The target was a HicB family antitoxin from a type II toxin-antitoxin system of Chitinophaga. Its binding site was largely helical, bordered by strand and loop residues, and mixed acidic side chains with aromatic and aliphatic ones.

Target sequence: MENSVVKKKPKARKPKRSKAYLFSPKVINGKDRQYVFNFPLLSVMTKENGQYMIENDMLAIIGVGRTRAEVAQDFADVFDDIYQWYNELPEDQLTPKMLRTKTILNNTIKSVIVAP

The binder was a nanobody (VHH) of 123 residues, with the starting sequence: DVQLVESGGGLVQPGGSLRLSCAASGFTFSRYSMGWFRQAPGKEREFIGGIFYVNGDTHYAVSVKGRFTISRDNSKNTLYLQMNSLRPEDTAVYYCAAKKGPRLDDPEGYAYWGQGTLVTVSS

This is the structural model for those sequences.
């Protein structure tokens, strides 16, 4: 008896060889707030098939975009959503795992500047 | 054209289980948080729970916590609701909904809604 992994064909053409670059912002602008980090938020940017991707494994954030500016903004939008998710829920509604993730997230942030 | 289509509703006895599905099309499913709501006859629509799009974290109303489980399969554009230990007060039309952004319990933030599927819990 055999278990097999069925490979799904990607929709896009075979990817070109890509390089990985550091993407390490010290500041991220969300919709109505600015996040300043204690240390640059170390992330990895790649480009495949005309699409940029920025990934931060620690926070499980992935941004995508057609240009470097678009992917940086998409990454910022996802970060902004994660911040709101963990910091706007009452703590009695967070599991122990969610509380640990919230702690990690908040430890990366030096300050949050709210726009009027 | 955006669609959310619930299925899996029906009649079940108290203490029973039921699994609802919500098939999504017309938008990038993986970039939306999803919620389940329900409405019993003569009552206001009630948030049951939801699932955050970034990491799949869930949040449940107190009335269903521990009995209901939300999951999603982005490869199938499908949201699920597993309902266990069903009670007569769970009788309602169940709706799935999709939103951008993180706050799951506010119905005003949901951009897309399904038509609903009826769940009846009765002897």
């Amino acid at each position: 008896m055999e278990n097999s992994v069925v490979k799904k064909k990607p929709k896009a053409r075979k990817p070109k060889r890509s390089k990985a670059y550091l993407f390490s912002p010290k500041v991220i602008n969300g919709k109505d707030r600015q996040y300043v980090f204690n240390f640059p938020l170390l992330s990895v940017m790649t480009k495949e098939n005309g699409q940029y991707m920025i990934e931060n494994d620690m926070l499980a954030i992935i941004g995508v975009g057609r240009t470097r500016a678009e992917v940086a903004q998409d990454f910022a939008d996802v970060f902004d959503d994660i911040y709101q998710w963990y910091n706007e829920l009452p703590e009695d509604q967070l599991t122990p795992k969610m509380l640990r993730t919230k702690t990690i997230l908040n430890n990366t942030i030096k300050s949050v500047i709210v726009a009027p | 054209d955006v669609q959310l289509v619930e299925s899996g509703g029906g009649l079940v006895q108290p203490g029973g289980s039921l699994r609802l599905s919500c098939a999504a099309s017309g938008f990038t499913f993986s970039r939306y948080s999803m919620g389940w709501f329900r409405q019993a006859p003569g009552k206001e629509r009630e948030f049951i729970g939801g699932i955050f799009y970034v990491n799949g974290d869930t949040h449940y109303a107190v009335s269903v916590k521990g009995r209901f489980t939300i999951s999603r399969d982005n490869s199938k554009n499908t949201l699920y609701l597993q309902m266990n230990s069903l009670r007569p007060e769970d009788t309602a039309v169940y709706y799935c909904a999709a939103k951008k952004g993180p706050r799951l319990d506010d119905p005003e933030g949901y951009a897309y809604w399904g038509q609903g599927t009826l769940v009846t819990v009765s002897s």

Residues were numbered sequentially along each chain, without an antibody scheme. Every structure and binding outcome described here was computed rather than measured. Each design was built on, and compared with, the best so far, termed the incumbent.

The first design combined p.Gly56Asp in CDR2 with p.Pro102Ala in CDR3. Gly56 had made no stable contact, while Pro102 had rested on target Gln84 and Trp85. Carrying both replacements, the binder was predicted to attach far more firmly, and it became the incumbent. Ala102 lay against target Asp81 and Trp85, whereas Asp56 found no lasting partner. Removing proline may have relaxed the loop, but neither replacement could be credited alone.

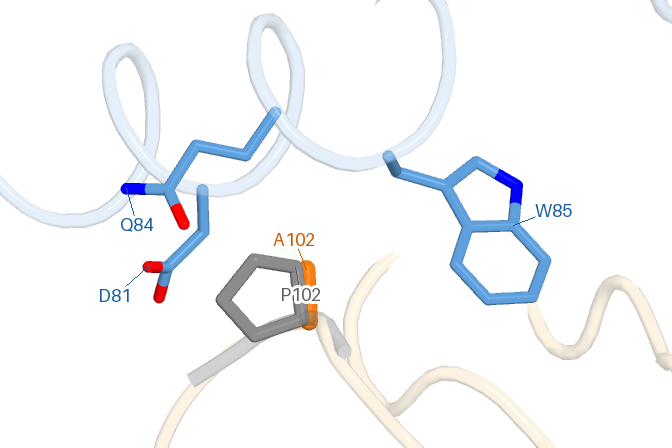
The p.Pro102Ala replacement, with the old side chain in gray, the new in orange, and target Asp81, Gln84 and Trp85 in blue. Dashes in these pictures mark polar contacts in a single prediction; the discussion ignores those that don't recur across predictions.

The replacement p.Asn55Ile altered a CDR2 residue that hydrogen-bonded to target Tyr86. The mutant was expected to bind far less avidly than the incumbent. Isoleucine still touched Tyr86 but offered no polar side chain, and binder Asp57 also lost its hydrogen bond to target Trp85, suggesting that these neighbouring bonds supported one another.

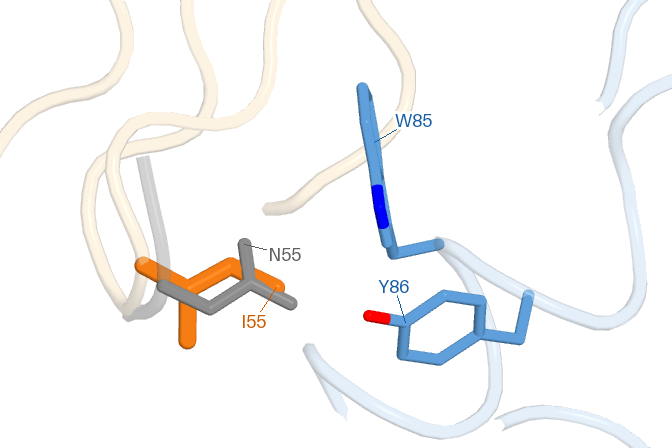
The p.Asn55Ile replacement beside target Trp85 and Tyr86.

Next, p.Tyr53Asp in CDR2 was paired with p.Leu104Met in CDR3. Tyr53 had packed against and hydrogen-bonded to target Asp81, and Leu104 had touched target Trp85. This design greatly underperformed the incumbent in modelled binding and could not be placed reliably. Repulsion between the new aspartate and target Asp81 was plausible, although the methionine may have contributed.

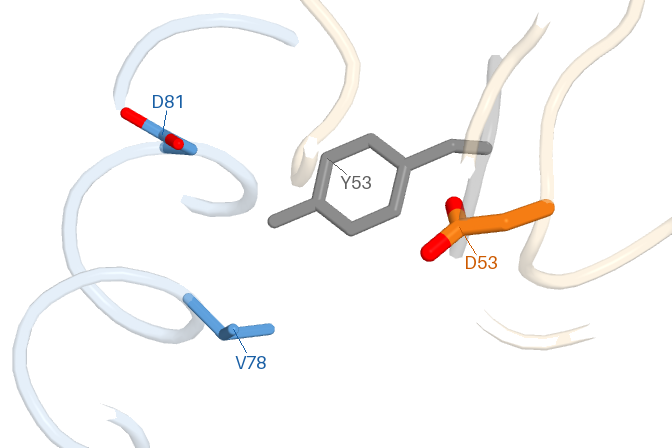
The p.Tyr53Asp replacement with target Val78 and Asp81.

With p.Ala102Phe, a ring was added to the small side chain facing target Asp81 and Trp85. The binder was predicted to attach about as firmly as before, so alanine was retained. Phenylalanine additionally reached target Gln84 and Glu88, and binder Arg103 formed a salt bridge with Glu88. The position apparently accommodated bulk without rewarding it.

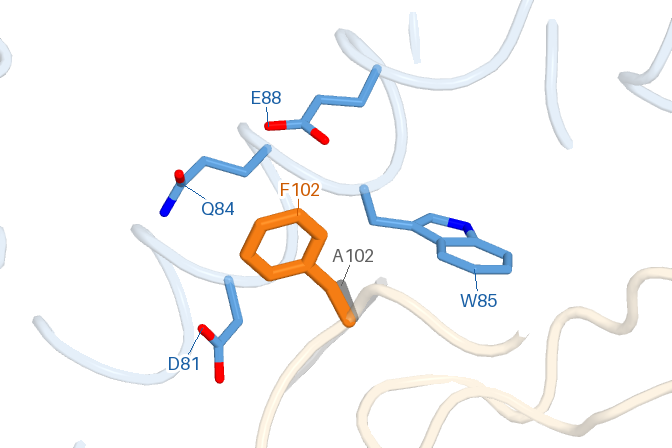
The p.Ala102Phe replacement among target Asp81, Gln84, Trp85 and Glu88.

The replacement p.His59Tyr changed a CDR2 histidine that touched target Trp85 and Gln93 and hydrogen-bonded to the latter. This mutant was expected to bind more avidly, and it became the incumbent. Tyrosine lost the hydrogen bond but kept both neighbours and extended to target Leu89. Broader nonpolar contact from the larger ring probably outweighed the lost bond.

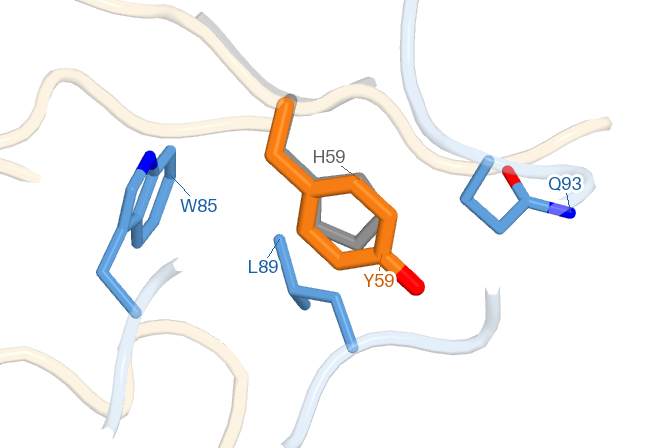
The p.His59Tyr replacement with target Trp85, Leu89 and Gln93.

Another design joined p.Asn55Glu, at the hydrogen-bond partner of target Tyr86, to p.Asp105Arg, at a CDR3 position without persistent contacts. It fell far short of the incumbent in computed binding. Glu55 exchanged the Tyr86 bond for contact with target Ala60 and a salt bridge to target Lys97, while Arg105 remained unengaged. Binder Val54 lost target Val78, and binder Arg103 paired with target Glu88 while approaching the like-charged target Arg33. Disturbance of CDR2 seemed a likely cause, though this design alone could not separate the replacements.

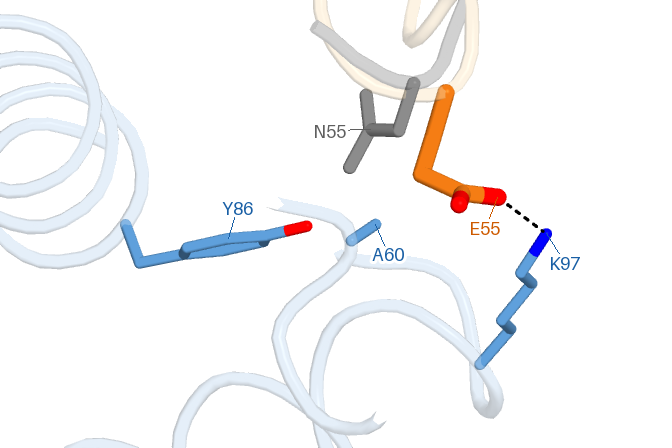
The p.Asn55Glu replacement with target Ala60, Tyr86 and Lys97.

The replacement p.Asp57Asn neutralised a CDR2 residue that hydrogen-bonded to target Trp85 and Tyr86 and lay against Trp85 and Met98. Carrying it, the binder was predicted to attach far less firmly. Asparagine preserved the packing but neither bond. Because the two side chains are similar in size, the result pointed to a need for the carboxylate, which can accept hydrogen bonds from both an indole and a phenol.

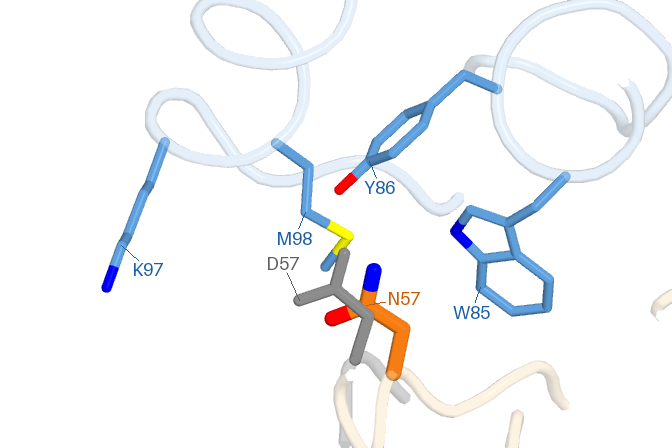
The p.Asp57Asn replacement with target Trp85, Tyr86, Lys97 and Met98.

The replacement p.Asp105Arg was then examined alone, again removing an aspartate with no regular target partner. The mutant was expected to bind much as the incumbent did and was not adopted. Arg105 made no lasting contact, while binder Arg103 again bridged to target Glu88 near target Arg33. This neutral result implicated p.Asn55Glu in the earlier paired loss.

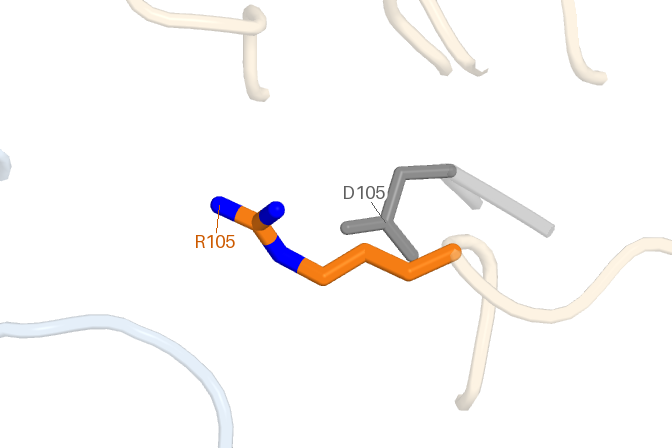
The p.Asp105Arg replacement, with no target residue near enough to draw.

In p.Asp57Met, a flexible nonpolar chain replaced the carboxylate bonded to target Trp85 and Tyr86. The design greatly underperformed the incumbent in predicted binding. No dependable arrangement of the complex emerged, consistent with methionine being a poor substitute as a hydrogen-bond acceptor.

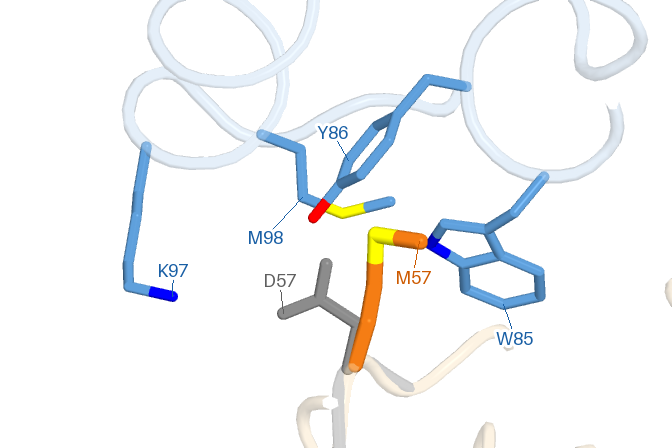
The p.Asp57Met variant laid onto the earlier design's pose, with target Trp85, Tyr86, Lys97 and Met98.

In CDR1, p.Arg31Asn replaced the arginine that formed a salt bridge with target Asp74. The resulting binder was predicted to attach less firmly. Asn31 touched target Lys7 instead, and binder Lys65 gained a hydrogen bond to target Gln93. Neither appeared to compensate for the charge pair, which a short, neutral amide could not supply.

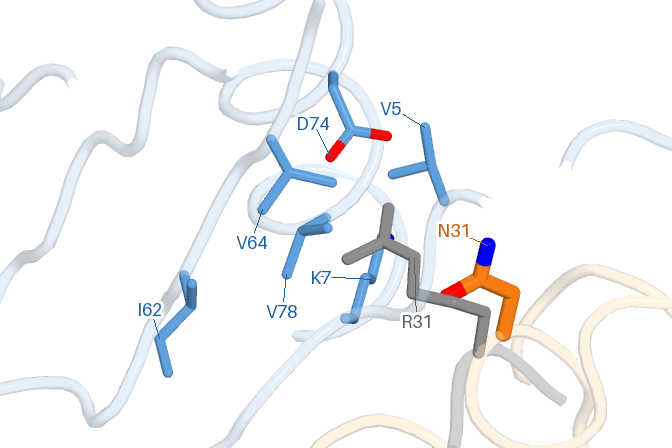
The p.Arg31Asn replacement with surrounding target residues, including Lys7 and Asp74.

The replacement p.Asp57Leu put a branched hydrocarbon where aspartate had bonded to target Trp85 and Tyr86. This mutant was expected to bind far less avidly than the incumbent. Leucine lay against target Trp85 and Met98 without hydrogen bonds, and contact with target Val78 passed from binder Val54 to Tyr53. A roughly similar shape again seemed insufficient.

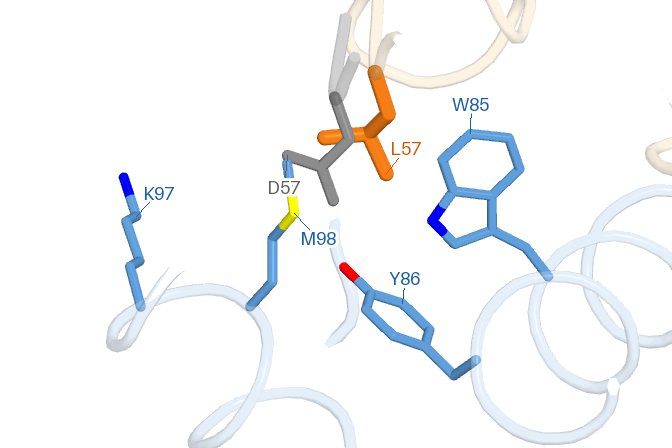
The p.Asp57Leu replacement with target Trp85, Tyr86, Lys97 and Met98.

With p.Val54Met, a longer side chain replaced the CDR2 valine nestled against target Val78 and Ile82. The design fell far below the incumbent in modelled binding, and its position on the target was uncertain. Since methionine is also nonpolar, the likely difficulty was fitting it into a space suited to valine.

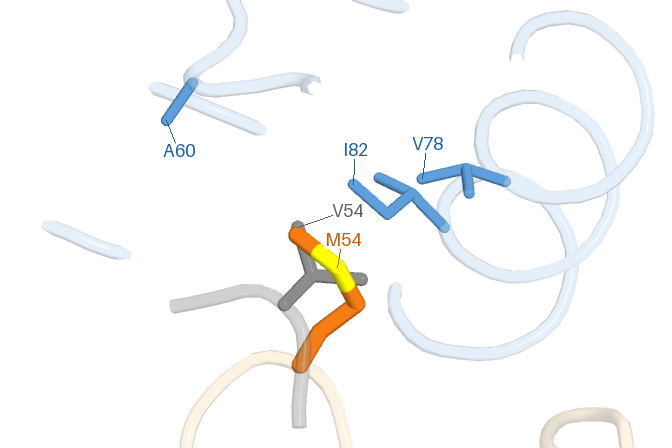
The p.Val54Met replacement with target Ala60, Val78 and Ile82.

Two tryptophans entered CDR2 through p.Phe52Trp and p.Asp57Trp. Phe52 had covered target Asp81, Ile82 and Trp85, while Asp57 had bonded to target Trp85 and Tyr86. Carrying both, the binder was predicted to attach far less firmly, and no trustworthy complex was obtained. Losing Asp57 could have sufficed, leaving the effect of Trp52 unresolved.

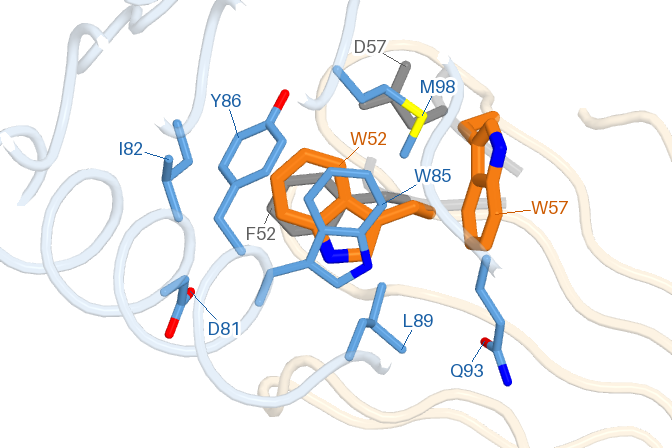
The p.Phe52Trp and p.Asp57Trp replacements with target residues including Asp81, Ile82, Trp85 and Tyr86.

The pair p.Val54Phe and p.Ala102Pro altered the valine touching target Val78 and Ile82 and the alanine now touching target Asp81, Gln84 and Trp85. The mutant was expected to bind far less avidly and had no well-defined orientation. Crowding at position 54 would have agreed with the methionine result, but the restored proline may also have carried a cost.

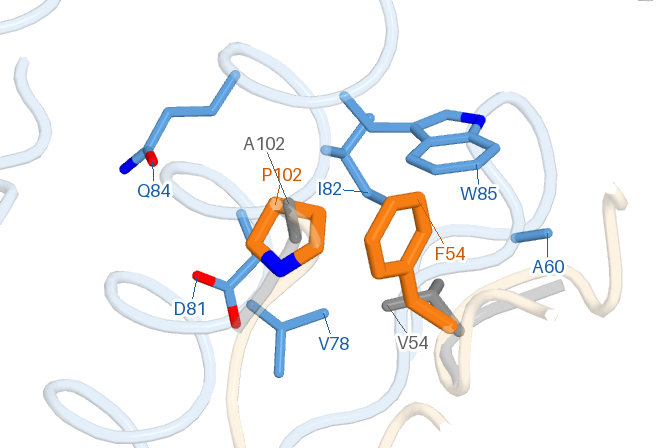
The p.Val54Phe and p.Ala102Pro variant laid onto the earlier design's pose, with target residues including Val78, Ile82, Gln84 and Trp85.

The replacement p.Asp105Glu lengthened an acidic side chain that had no sustained contact with the target. This design outperformed the incumbent in predicted binding and succeeded it. Glu105 also stayed unengaged, while binder Arg103 formed a salt bridge with target Glu88, close to the positive target Arg33. The same arrangement had accompanied p.Asp105Arg without benefit, so the contacts did not explain the gain.

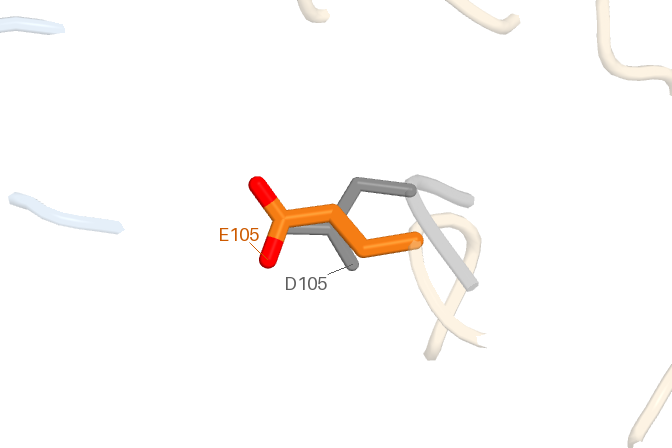
The p.Asp105Glu replacement, with no target residue near enough to draw.

Combining p.Arg31Asn with p.Asp57Phe changed both the salt-bridge partner of target Asp74 and the hydrogen-bond partner of target Trp85 and Tyr86. This binder was predicted to attach far less firmly and could not be positioned with confidence. The loss agreed with earlier results at both positions, although their shares could not be separated.

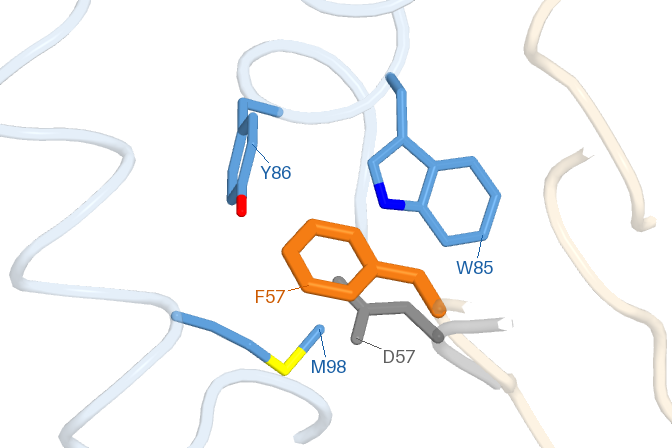
The p.Asp57Phe replacement with target Trp85, Tyr86 and Met98.

The best design overall carried p.Gly56Asp, p.His59Tyr, p.Pro102Ala and p.Asp105Glu, and was predicted to bind far better than the starting nanobody.

Its sequence was: DVQLVESGGGLVQPGGSLRLSCAASGFTFSRYSMGWFRQAPGKEREFIGGIFYVNDDTYYAVSVKGRFTISRDNSKNTLYLQMNSLRPEDTAVYYCAAKKGARLEDPEGYAYWGQGTLVTVSS

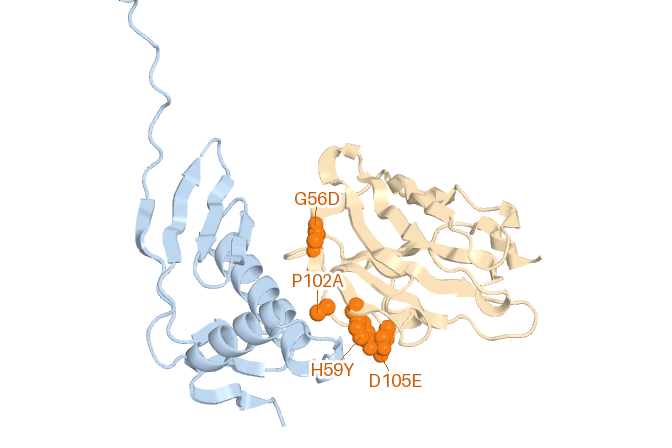
The whole final complex, with the target in pale blue, the binder in pale orange, and side chains differing from the start as orange spheres.

Taken together, the predictions favoured an interface carried mainly by CDR2 and centred on target Trp85. They favoured a carboxylate at binder position 57 to bond with target Trp85 and Tyr86, asparagine at 55 to share Tyr86, and a compact valine at 54 against target Val78 and Ile82. Tyrosine was preferred at binder position 59, where it reached target Leu89, and arginine at 31, opposite target Asp74. Binder Phe52, Tyr53 and Leu104 supplied further packing around target Asp81 and Trp85, although none was varied alone.

In CDR3, alanine and phenylalanine served about equally at position 102, and glutamate was preferred at 105 for reasons that remained unclear. Binder Asp56 was retained without its own contribution being established. The predictions disfavoured uncharged residues at binder position 57, larger ones at 54, and replacements that gave up the hydrogen bond at 55 or the salt bridge at 31, even when new contacts formed in their place.